# A nanobody interface on a SUF system NifU family protein

Target, a SUF system NifU family Fe-S cluster assembly protein from Pseudomonadota: MSELRELYQEMILDHGRHPRNFGVLPHANYHKEGFNPLCGDKISLYLCEKAGVVEDVGFDGCGCAISMASASLMTEAIKGKTTQEAARLFTDFHVLVTGLPVEDMTRLGKLVVFSGVAAYPVRVKCAILAWHVLQALLKNDAATVSTE

Starting design, a nanobody (VHH) of 126 residues: QVQLVESGGGLVQAGGSLRLSCAASGRTRNIPGIGWFRQAQGKEREFVATIFWVDNDTYYTNSVKGRFTISRDDATNTVYLQMNSLKPEDTAIYYCAALALEYNSDSGKGELTVYWGQGTQVTVSS

This is the structural model for those sequences.
């Protein structure tokens, strides 16, 4: 067993048990919910976006460790980024969790802990739920997001 | 290829400090960060600390939190582990590792590759 795989598992468990940016964001100007019907995961995302910059972000929800950890790490990664940078990060993350070649690993940072998810198609849906909610927020879609 | 060279190990009394260095060279553009691991005699290698390039974000194993600090010099591709308040149980060979996810065209998916340094001995006497 690789020591690296154990580290990644511990980071996922940490973020699932102690999610960062957890809770309703009272100054948010955008809010959207999503759910994964296969696992019952539910994520509410709150965004404070100003002039194309994600100034603050929070999330609430319940679900498996992977969906909670993915939302937690996503909120850390996109805070302070432009909406264009956040969209690019989603593209890279989606490539990572589906097992395809990632062009720039340095942009992913801690998100590389999800590299093993590609082997488990059900877990891919858990990992991408929060990111699909983010994408819908950035497009200003009205409907509740569901993973495929 | 990524090459990693550790330095800064040695003998120190309990309560003392050491600073380890990990100099990275070669194809470092595709690694998201560098971590420190250690192996005490007769034990499995264990995680100590890691730093990620994005935001210089850090993560530590519980037994070293508050005593060890990992940092990076962005200009020189060098990662440091400042070890304070050392205890005899910190005695180990310390390795740095470069964490890389590389696409394997044969399997059609990204595969994890870990590049290890040679190790540097840290001995903490009581």
């Amino acid at each position: 067993m690789s020591e690296l795989r154990e580290l990644y598992q511990e980071m996922i468990l940490d973020h699932g048990r102690h999610p960062r940016n957890f809770g309703v964001l009272p100054h948010a100007n955008y809010h959207k919910e999503g759910f994964n019907p296969l696992c019952g995961d539910k994520i509410s995302l709150y965004l404070c976006e100003k002039a194309g910059v994600v100034e603050d972000v929070g999330f609430d929800g319940c679900g498996c460790a992977i969906s909670m950890a993915s939302a937690s790490l996503m909120t850390e990664a996109i805070k302070g980024k432009t909406t264009q940078e956040a969209a690019r990060l989603f593209t890279d993350f989606h490539v990572l969790v589906t097992g395809l070649p990632v062009e720039d690993m340095t942009r992913l940072g801690k998100l590389v802990v999800f590299s093993g998810v590609a082997a488990y198609p059900v877990r891919v849906k858990c990992a991408i739920l929060a990111w699909h909610v983010l994408q819908a927020l950035l497009k200003n879609d009205a409907a509740t997001v569901s993973t495929e | 290829q990524v090459q990693l060279v550790e330095s800064g190990g040695g003998l120190v009394q309990a309560g003392g400090s050491l600073r380890l260095s990990c100099a990275a060279s070669g194809r470092t553009r595709n690694i998201p960060g560098i971590g420190w691991f250690r192996q005490a005699q007769g034990k499995e290698r264990e995680f100590v600390a890691t730093i990620f390039w994005v935001d210089n974000d850090t993560y530590y194993t519980n037994s070293v939190k508050g005593r060890f600090t990992i940092s990076r010099d962005d200009a020189t591709n060098t990662v440091y582990l400042q070890m304070n308040s050392l205890k005899p149980e910190d005695t180990a060979i310390y390795y740095c590792a470069a964490l890389a996810l590389e696409y394997n065209s044969d399997s059609g998916k990204g595969e994890l590759t870990v590049y290890w340094g040679q190790g540097t001995q840290v001995t903490v006497s009581s």

The site joined two parts of the target. Near the N-terminus, Ser2 led into a helix bearing charged Glu3 and Arg5 and largely nonpolar Leu4, Leu7, Tyr8 and Met11. The other part ran from helical Leu96 through a loop at Gly99 to Arg107, then on through Gly109 to helical Lys110, Val112 and Ser115. Lys81 lay in a separate loop.

Every structure and outcome here was computed, so each is a plausible estimate and none is a measurement. Numbering is sequential along each chain, with no antibody scheme, and residues below belong to the binder unless marked as the target's.

## The binder's loops and the target's helices

The first mutant combined Arg29 to Asn and Pro32 to Leu in CDR1 with Leu99 to Thr in CDR3, and was predicted to weaken binding. It removed a positive charge, a rigid ring and a hydrophobic side chain. Neither it nor the starting design could be placed reliably on the target, so no contacts explained the result. The starting sequence remained the working design.

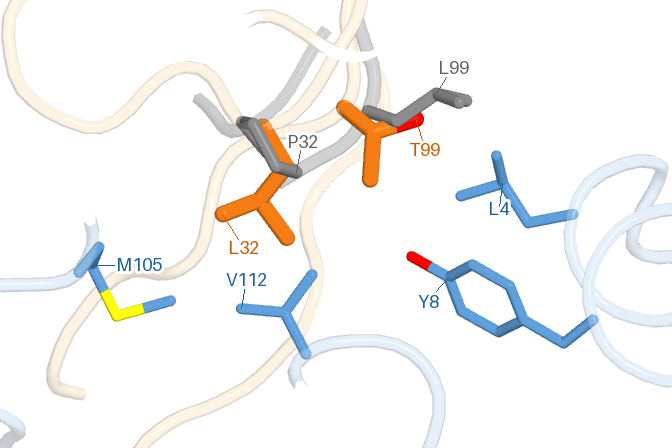
Pro32 to Leu and Leu99 to Thr, with the old binder overlaid on the new pose, old side chains gray, new ones orange, and target Leu4, Tyr8, Met105 and Val112 blue. The close-ups each come from a single predicted structure, whose polar contacts are dashed; the description keeps to bonds found in a majority of the models.

With Val114 to Asp alone, in CDR3, predicted affinity rose sharply. The binder now took a well-defined position, with Asp114 forming a salt bridge to target Arg5 and a hydrogen bond to target Ser2. Valine can make neither, so the carboxylate probably anchored CDR3 at the start of the helix. This mutant became the working design.

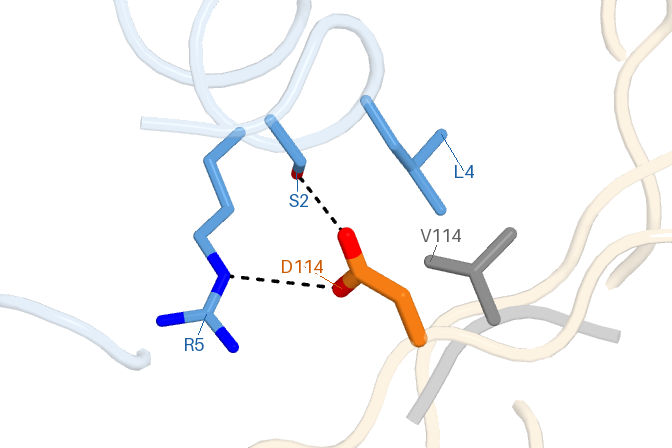
Val114 to Asp, with target Ser2, Leu4 and Arg5.

For Leu101 to Phe with Leu112 to Ala, both in CDR3, the predicted effect on binding was about neutral. Leu101 had rested on target Val102 and Met105, whereas the larger ring met target Leu96, Met105, Val112 and Ser115. Ala112 gave up packing against target Arg5 and Ser115 but kept its backbone hydrogen bond to that arginine. Gains and losses may have cancelled, and neither substitution was kept.

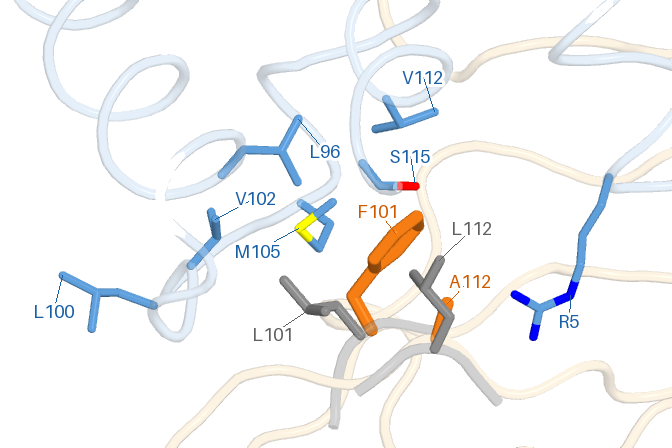
Leu101 to Phe and Leu112 to Ala, with target Arg5, Leu96, Met105 and Ser115.

## CDR1, CDR2 and the base of CDR3

Arg29 to Ser with Pro32 to Ala was predicted to reduce affinity compared with the working design. Arg29 had formed a salt bridge with target Asp104 and a main-chain hydrogen bond with target Met105, while serine only grazed that loop. Ala32 still met target Val112, as proline had. The lost polar contacts or a looser CDR1 could have been responsible, and the pair was dropped.

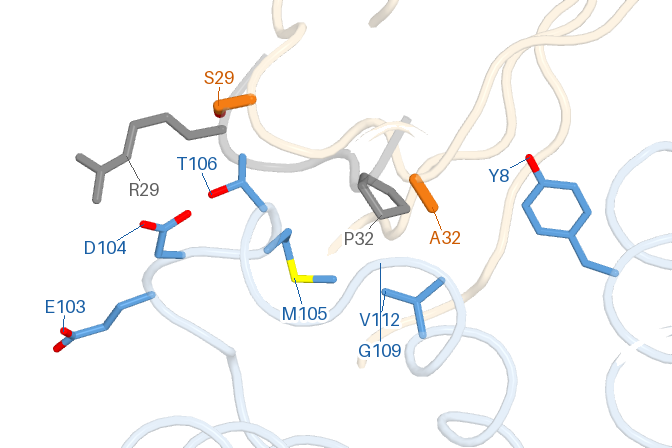
Arg29 to Ser and Pro32 to Ala, with target Asp104, Met105 and Val112.

Phe52 to Trp with Tyr59 to Met, both in CDR2, strengthened the modelled association. Phe52 had lain against target Met11, Gly109, Lys110 and Val112. Tryptophan kept the first three and added packing and a hydrogen bond with target Tyr8, plausibly through its larger ring and indole NH. Met59 covered target Leu7 and Met11 as tyrosine had. Their contributions could not be separated, and both were carried forward.

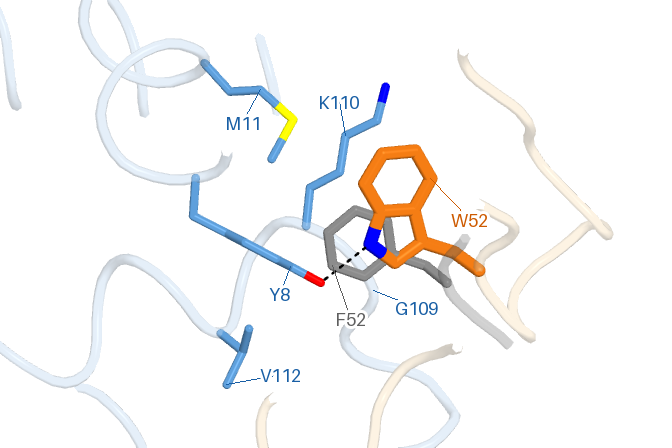
Phe52 to Trp, with target Tyr8, Met11, Gly109 and Lys110.

The predicted outcome of Thr50 to Met in CDR2 with Leu99 to Trp was a large loss of binding. Position 50 made no lasting contact either way. Trp99 kept leucine's contacts with target Leu4 and Tyr8 and reached target Val112, but the Arg29 salt bridge and Trp52 hydrogen bond disappeared. The bulky indole may have disturbed the neighbouring loops. The working design was unchanged.

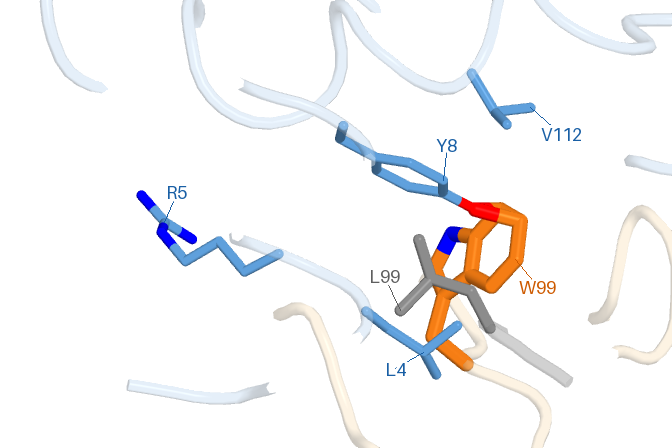
Leu99 to Trp, with target Leu4, Tyr8 and Val112.

Pro32 to Leu with Val54 to Ile was predicted to weaken binding greatly. Pro32 had fitted against target Gly109 and Val112, and Val54, in CDR2, against target Arg107. The mutant had no dependable placement and was set aside. Both replacements were nonpolar, which suggested that shape or backbone restraint mattered beyond hydrophobicity.

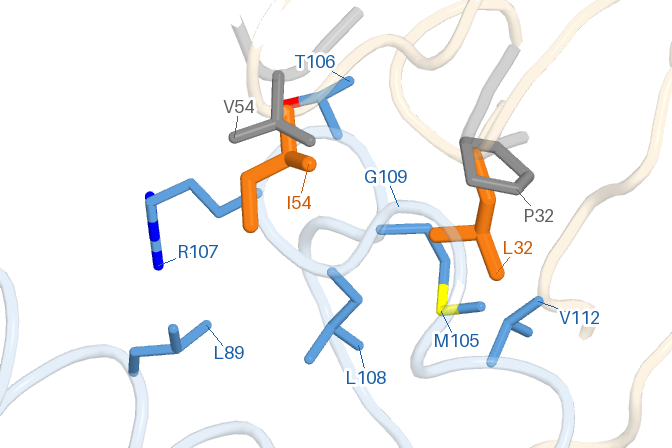
Pro32 to Leu and Val54 to Ile, overlaid on the earlier design's pose, with target Arg107, Gly109 and Val112.

Under Arg29 to Glu, Pro32 to Tyr and Leu99 to Met, expected affinity fell steeply. The complex was too uncertain to show what replaced the old contacts. Glutamate would put a negative charge where arginine had paired with target Asp104, but losing the proline or the branched leucine could also have mattered. None was retained.

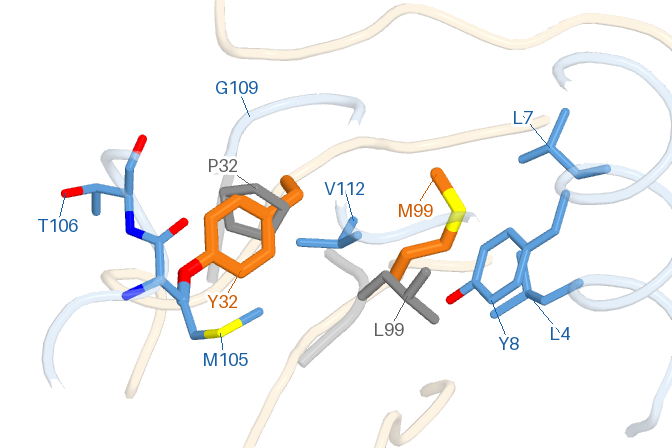
Pro32 to Tyr and Leu99 to Met, with target Leu4, Tyr8, Gly109 and Val112.

For Arg29 to Phe, Pro32 to Phe and Met59 to Glu, the computed binding outlook was strongly negative. Phe29 lost arginine's hold on target Asp104 and Met105, and Phe32 met target Met105, Thr106 and Val112 in a shifted pose. Glu59 left target Leu7, formed salt bridges with target Arg20 and Lys110 and a hydrogen bond with target His15, and came near the like charge of target Glu76. The new polar contacts apparently did not repay the disruption, and the mutant was discarded.

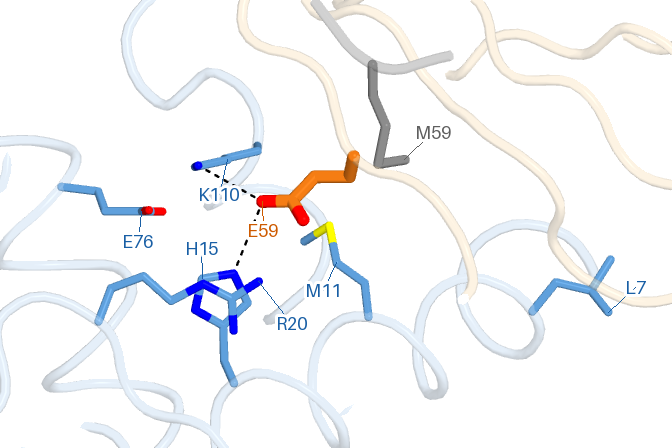
Met59 to Glu, with target His15, Arg20, Glu76 and Lys110.

## The CDR2 aspartates and the CDR3 leucines

Asp55 to Ser with Leu112 to Asn was predicted to reduce affinity substantially. Serine lost the salt bridge from Asp55 to target Lys81, and Trp52 lost its hydrogen bond. Asn112 kept the backbone bond to target Arg5 and added a hydrogen bond to target Ser115. The missing charge pair was a plausible cause, as was the cost of stripping water from asparagine. Neither substitution was kept.

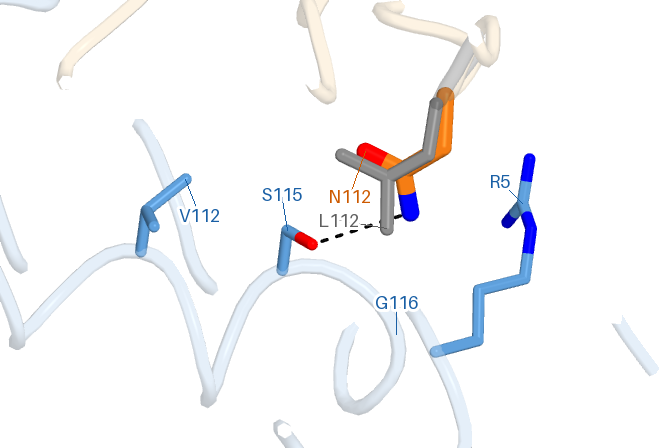
Leu112 to Asn, with target Arg5 and Ser115.

Relative to the working design, Pro32 to Arg, Asp57 to Asn and Leu101 to Tyr weakened the predicted association. Arg32 left target Gly109 and reached target Tyr8 and Ser115, while Tyr101 exchanged target Val102 for target Leu96, Ser115 and Gly116. Neutral Asn57 touched target Met11 in place of a salt bridge to target Lys110. The binder shifted and Arg29 lost both polar links, so the added packing may have come at the expense of charge pairing. The mutant was dropped.

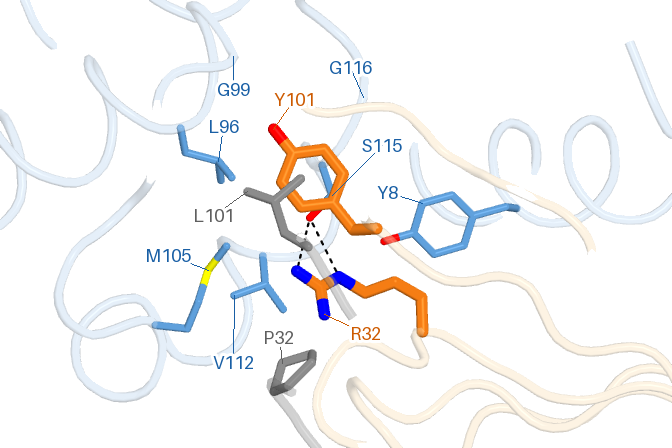
Pro32 to Arg and Leu101 to Tyr, with target Tyr8, Leu96, Met105 and Ser115.

Thr50 to Ser with Leu99 to Asn gave a large loss of predicted binding. No reliable complex emerged. Thr50 had made no steady contact, whereas Leu99 had sat against target Leu4 and Tyr8, so a polar amide on that nonpolar patch was the likelier cause. The working design stood.

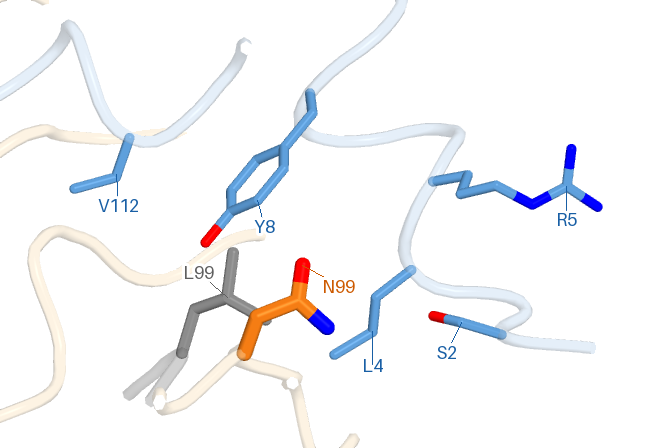
Leu99 to Asn, with target Leu4, Arg5 and Tyr8.

Leu99 to Lys with Tyr103 to Asp, both in CDR3, was predicted to weaken binding severely. Lysine still lay along target Leu4 and Tyr8, but its charge was probably ill suited to them. Asp103 lost the aromatic ring's contact with target Pro101. The binder moved, breaking the polar links of Arg29 and Trp52, and the pair was not taken forward.

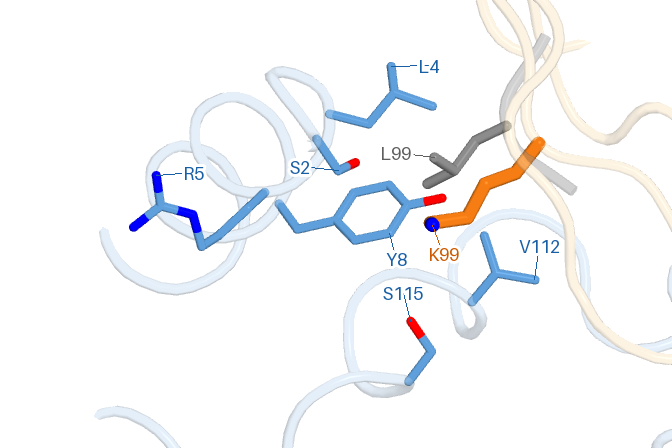
Leu99 to Lys, with target Leu4, Arg5 and Tyr8.

With Trp53 to Arg in CDR2 and Leu101 to Val, modelled affinity dropped sharply. Trp53 had rested on target Thr106, which arginine only brushed, and the shorter Val101 kept target Met105 but lost target Val102. The polar links of Arg29 and Trp52 were lost again. Thinner packing along the target loop may have loosened the fit, and both substitutions were left out.

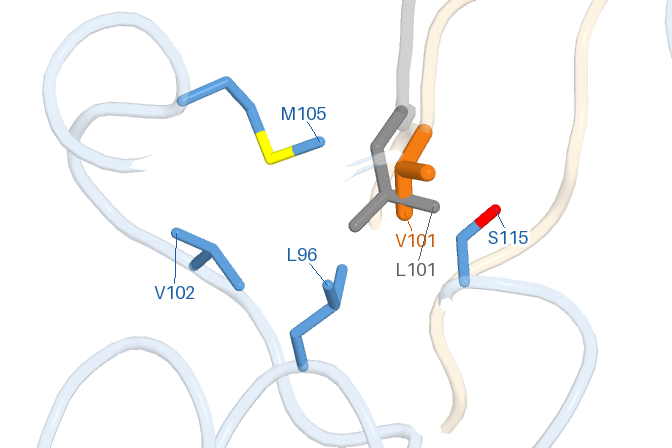
Leu101 to Val, with target Val102 and Met105.

## Along the target's loop and the adjoining helices

For Gly110 to Pro alone, in CDR3, the computed binding outlook was neutral. Glycine had scarcely met target Gly99, and the proline ring packed against it. The position seemed to tolerate a rigid residue without profiting from the small added contact, so glycine stayed.

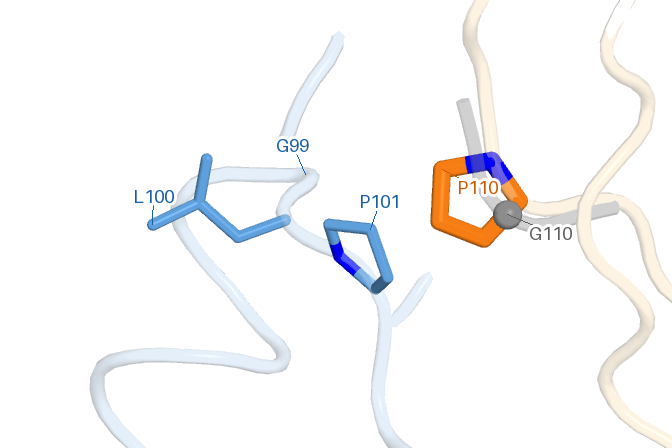
Gly110 to Pro, with target Gly99, Leu100 and Pro101.

Thr28 to Leu in CDR1, together with Thr50 to Phe and Leu101 to Met, was predicted to enhance affinity. Position 28 only grazed target Thr106 before and after. Phe50 reached target Leu4, which threonine had not, and flexible Met101 added target Pro101 to its contacts with target Val102 and Met105. Wider nonpolar coverage probably helped, though no substitution was isolated. Trp52 lost its packing and hydrogen bond with target Tyr8, so those appeared dispensable. All three substitutions entered the working design.

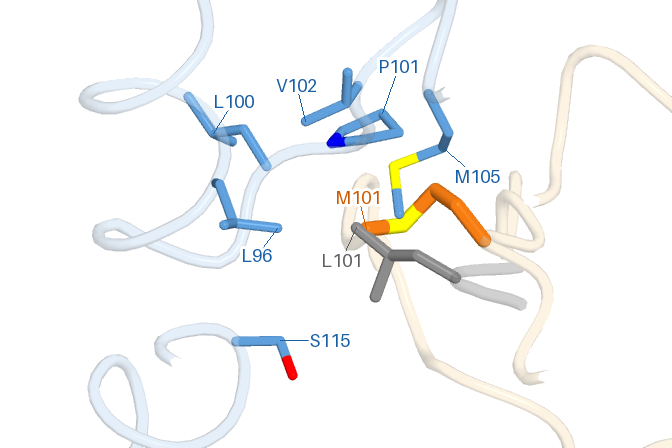
Leu101 to Met, with target Pro101, Val102 and Met105.

Leu112 to Tyr did not appreciably alter the modelled association. Tyrosine kept the backbone bond to target Arg5 and the contact with target Ser115, and extended to target Leu96 and Met105. The contacts did not explain why this extra packing brought no gain. Leucine was retained.

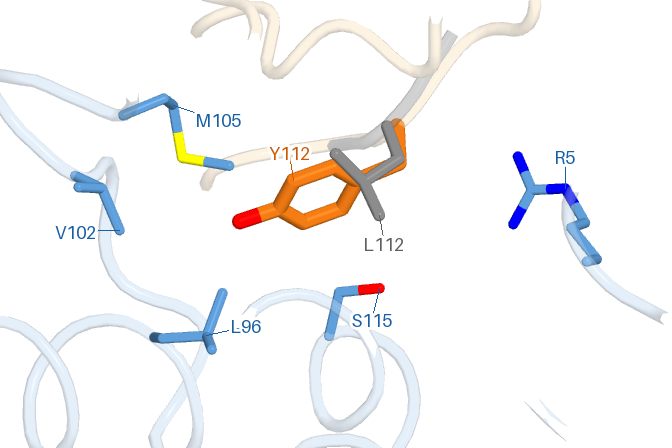
Leu112 to Tyr, with target Arg5, Leu96, Met105 and Ser115.

The outcome of Pro32 to Tyr with Gly108 to Asn was a heavy predicted loss of binding. Tyr32 kept target Val112, added target Met105 and Thr106, and hydrogen-bonded to that methionine's backbone, while Arg29 lost its own bond there and the binder shifted. In CDR3, Asn108 lost glycine's faint contact with target Leu100 and Pro101. Replacing either proline or glycine could have reshaped a loop, and neither substitution was kept.

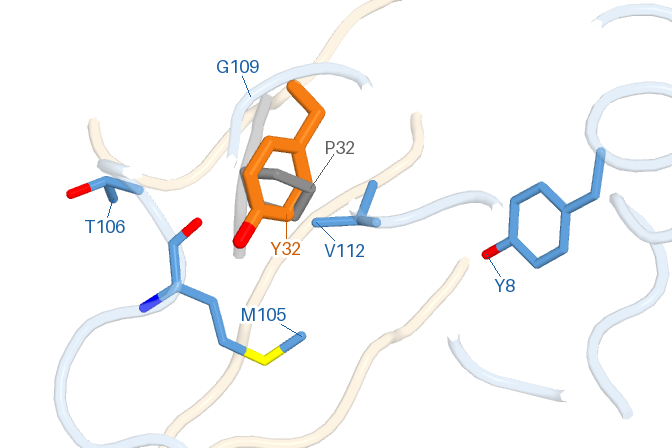
Pro32 to Tyr, with target Met105, Thr106 and Val112.

## The whole interface

The best design overall: QVQLVESGGGLVQAGGSLRLSCAASGRLRNIPGIGWFRQAQGKEREFVAFIWWVDNDTMYTNSVKGRFTISRDDATNTVYLQMNSLKPEDTAIYYCAALAMEYNSDSGKGELTDYWGQGTQVTVSS

It carried Thr28 to Leu, Thr50 to Phe, Phe52 to Trp, Tyr59 to Met, Leu101 to Met and Val114 to Asp. It was predicted to bind far better than the starting design, with a confidently modelled interface.

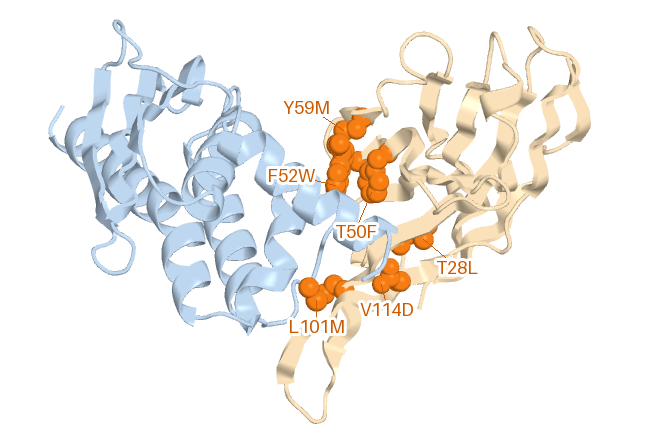
The final complex, with the target pale blue, the binder pale orange and side chains that differ from the start as orange spheres.

At the target's N-terminal helix, the predictions favored charge pairs beside nonpolar packing. Asp114, facing target Ser2 and Arg5, gave the only gain traceable to a single substitution, and framework Arg45 paired with target Glu3. Phe37, Phe50, Ala97, Leu99 and Trp116 surrounded target Leu4, Phe47 covered target Leu7, and Trp52 and Met59 covered target Met11.

Along the target's loop, they favored a long hydrophobic residue such as Met101, aromatic Trp53 and Tyr103, and main-chain hydrogen bonds from Arg29, Val54 and Gly110. Asp55 and Asp57 supplied acidic partners for target Lys81 and Lys110. Proline at 110 and tyrosine at 112 were tolerated without benefit.

The predictions disfavored every mutant that replaced Arg29, Pro32 or Leu99 or neutralized Asp55 or Asp57, although none of those changes was tested alone. Added contacts were a poor guide whenever the binder shifted. Overall, the predictions favored keeping the rigid proline, the leucine against the helix and the charge pairs, while extending nonpolar contact within the existing pose.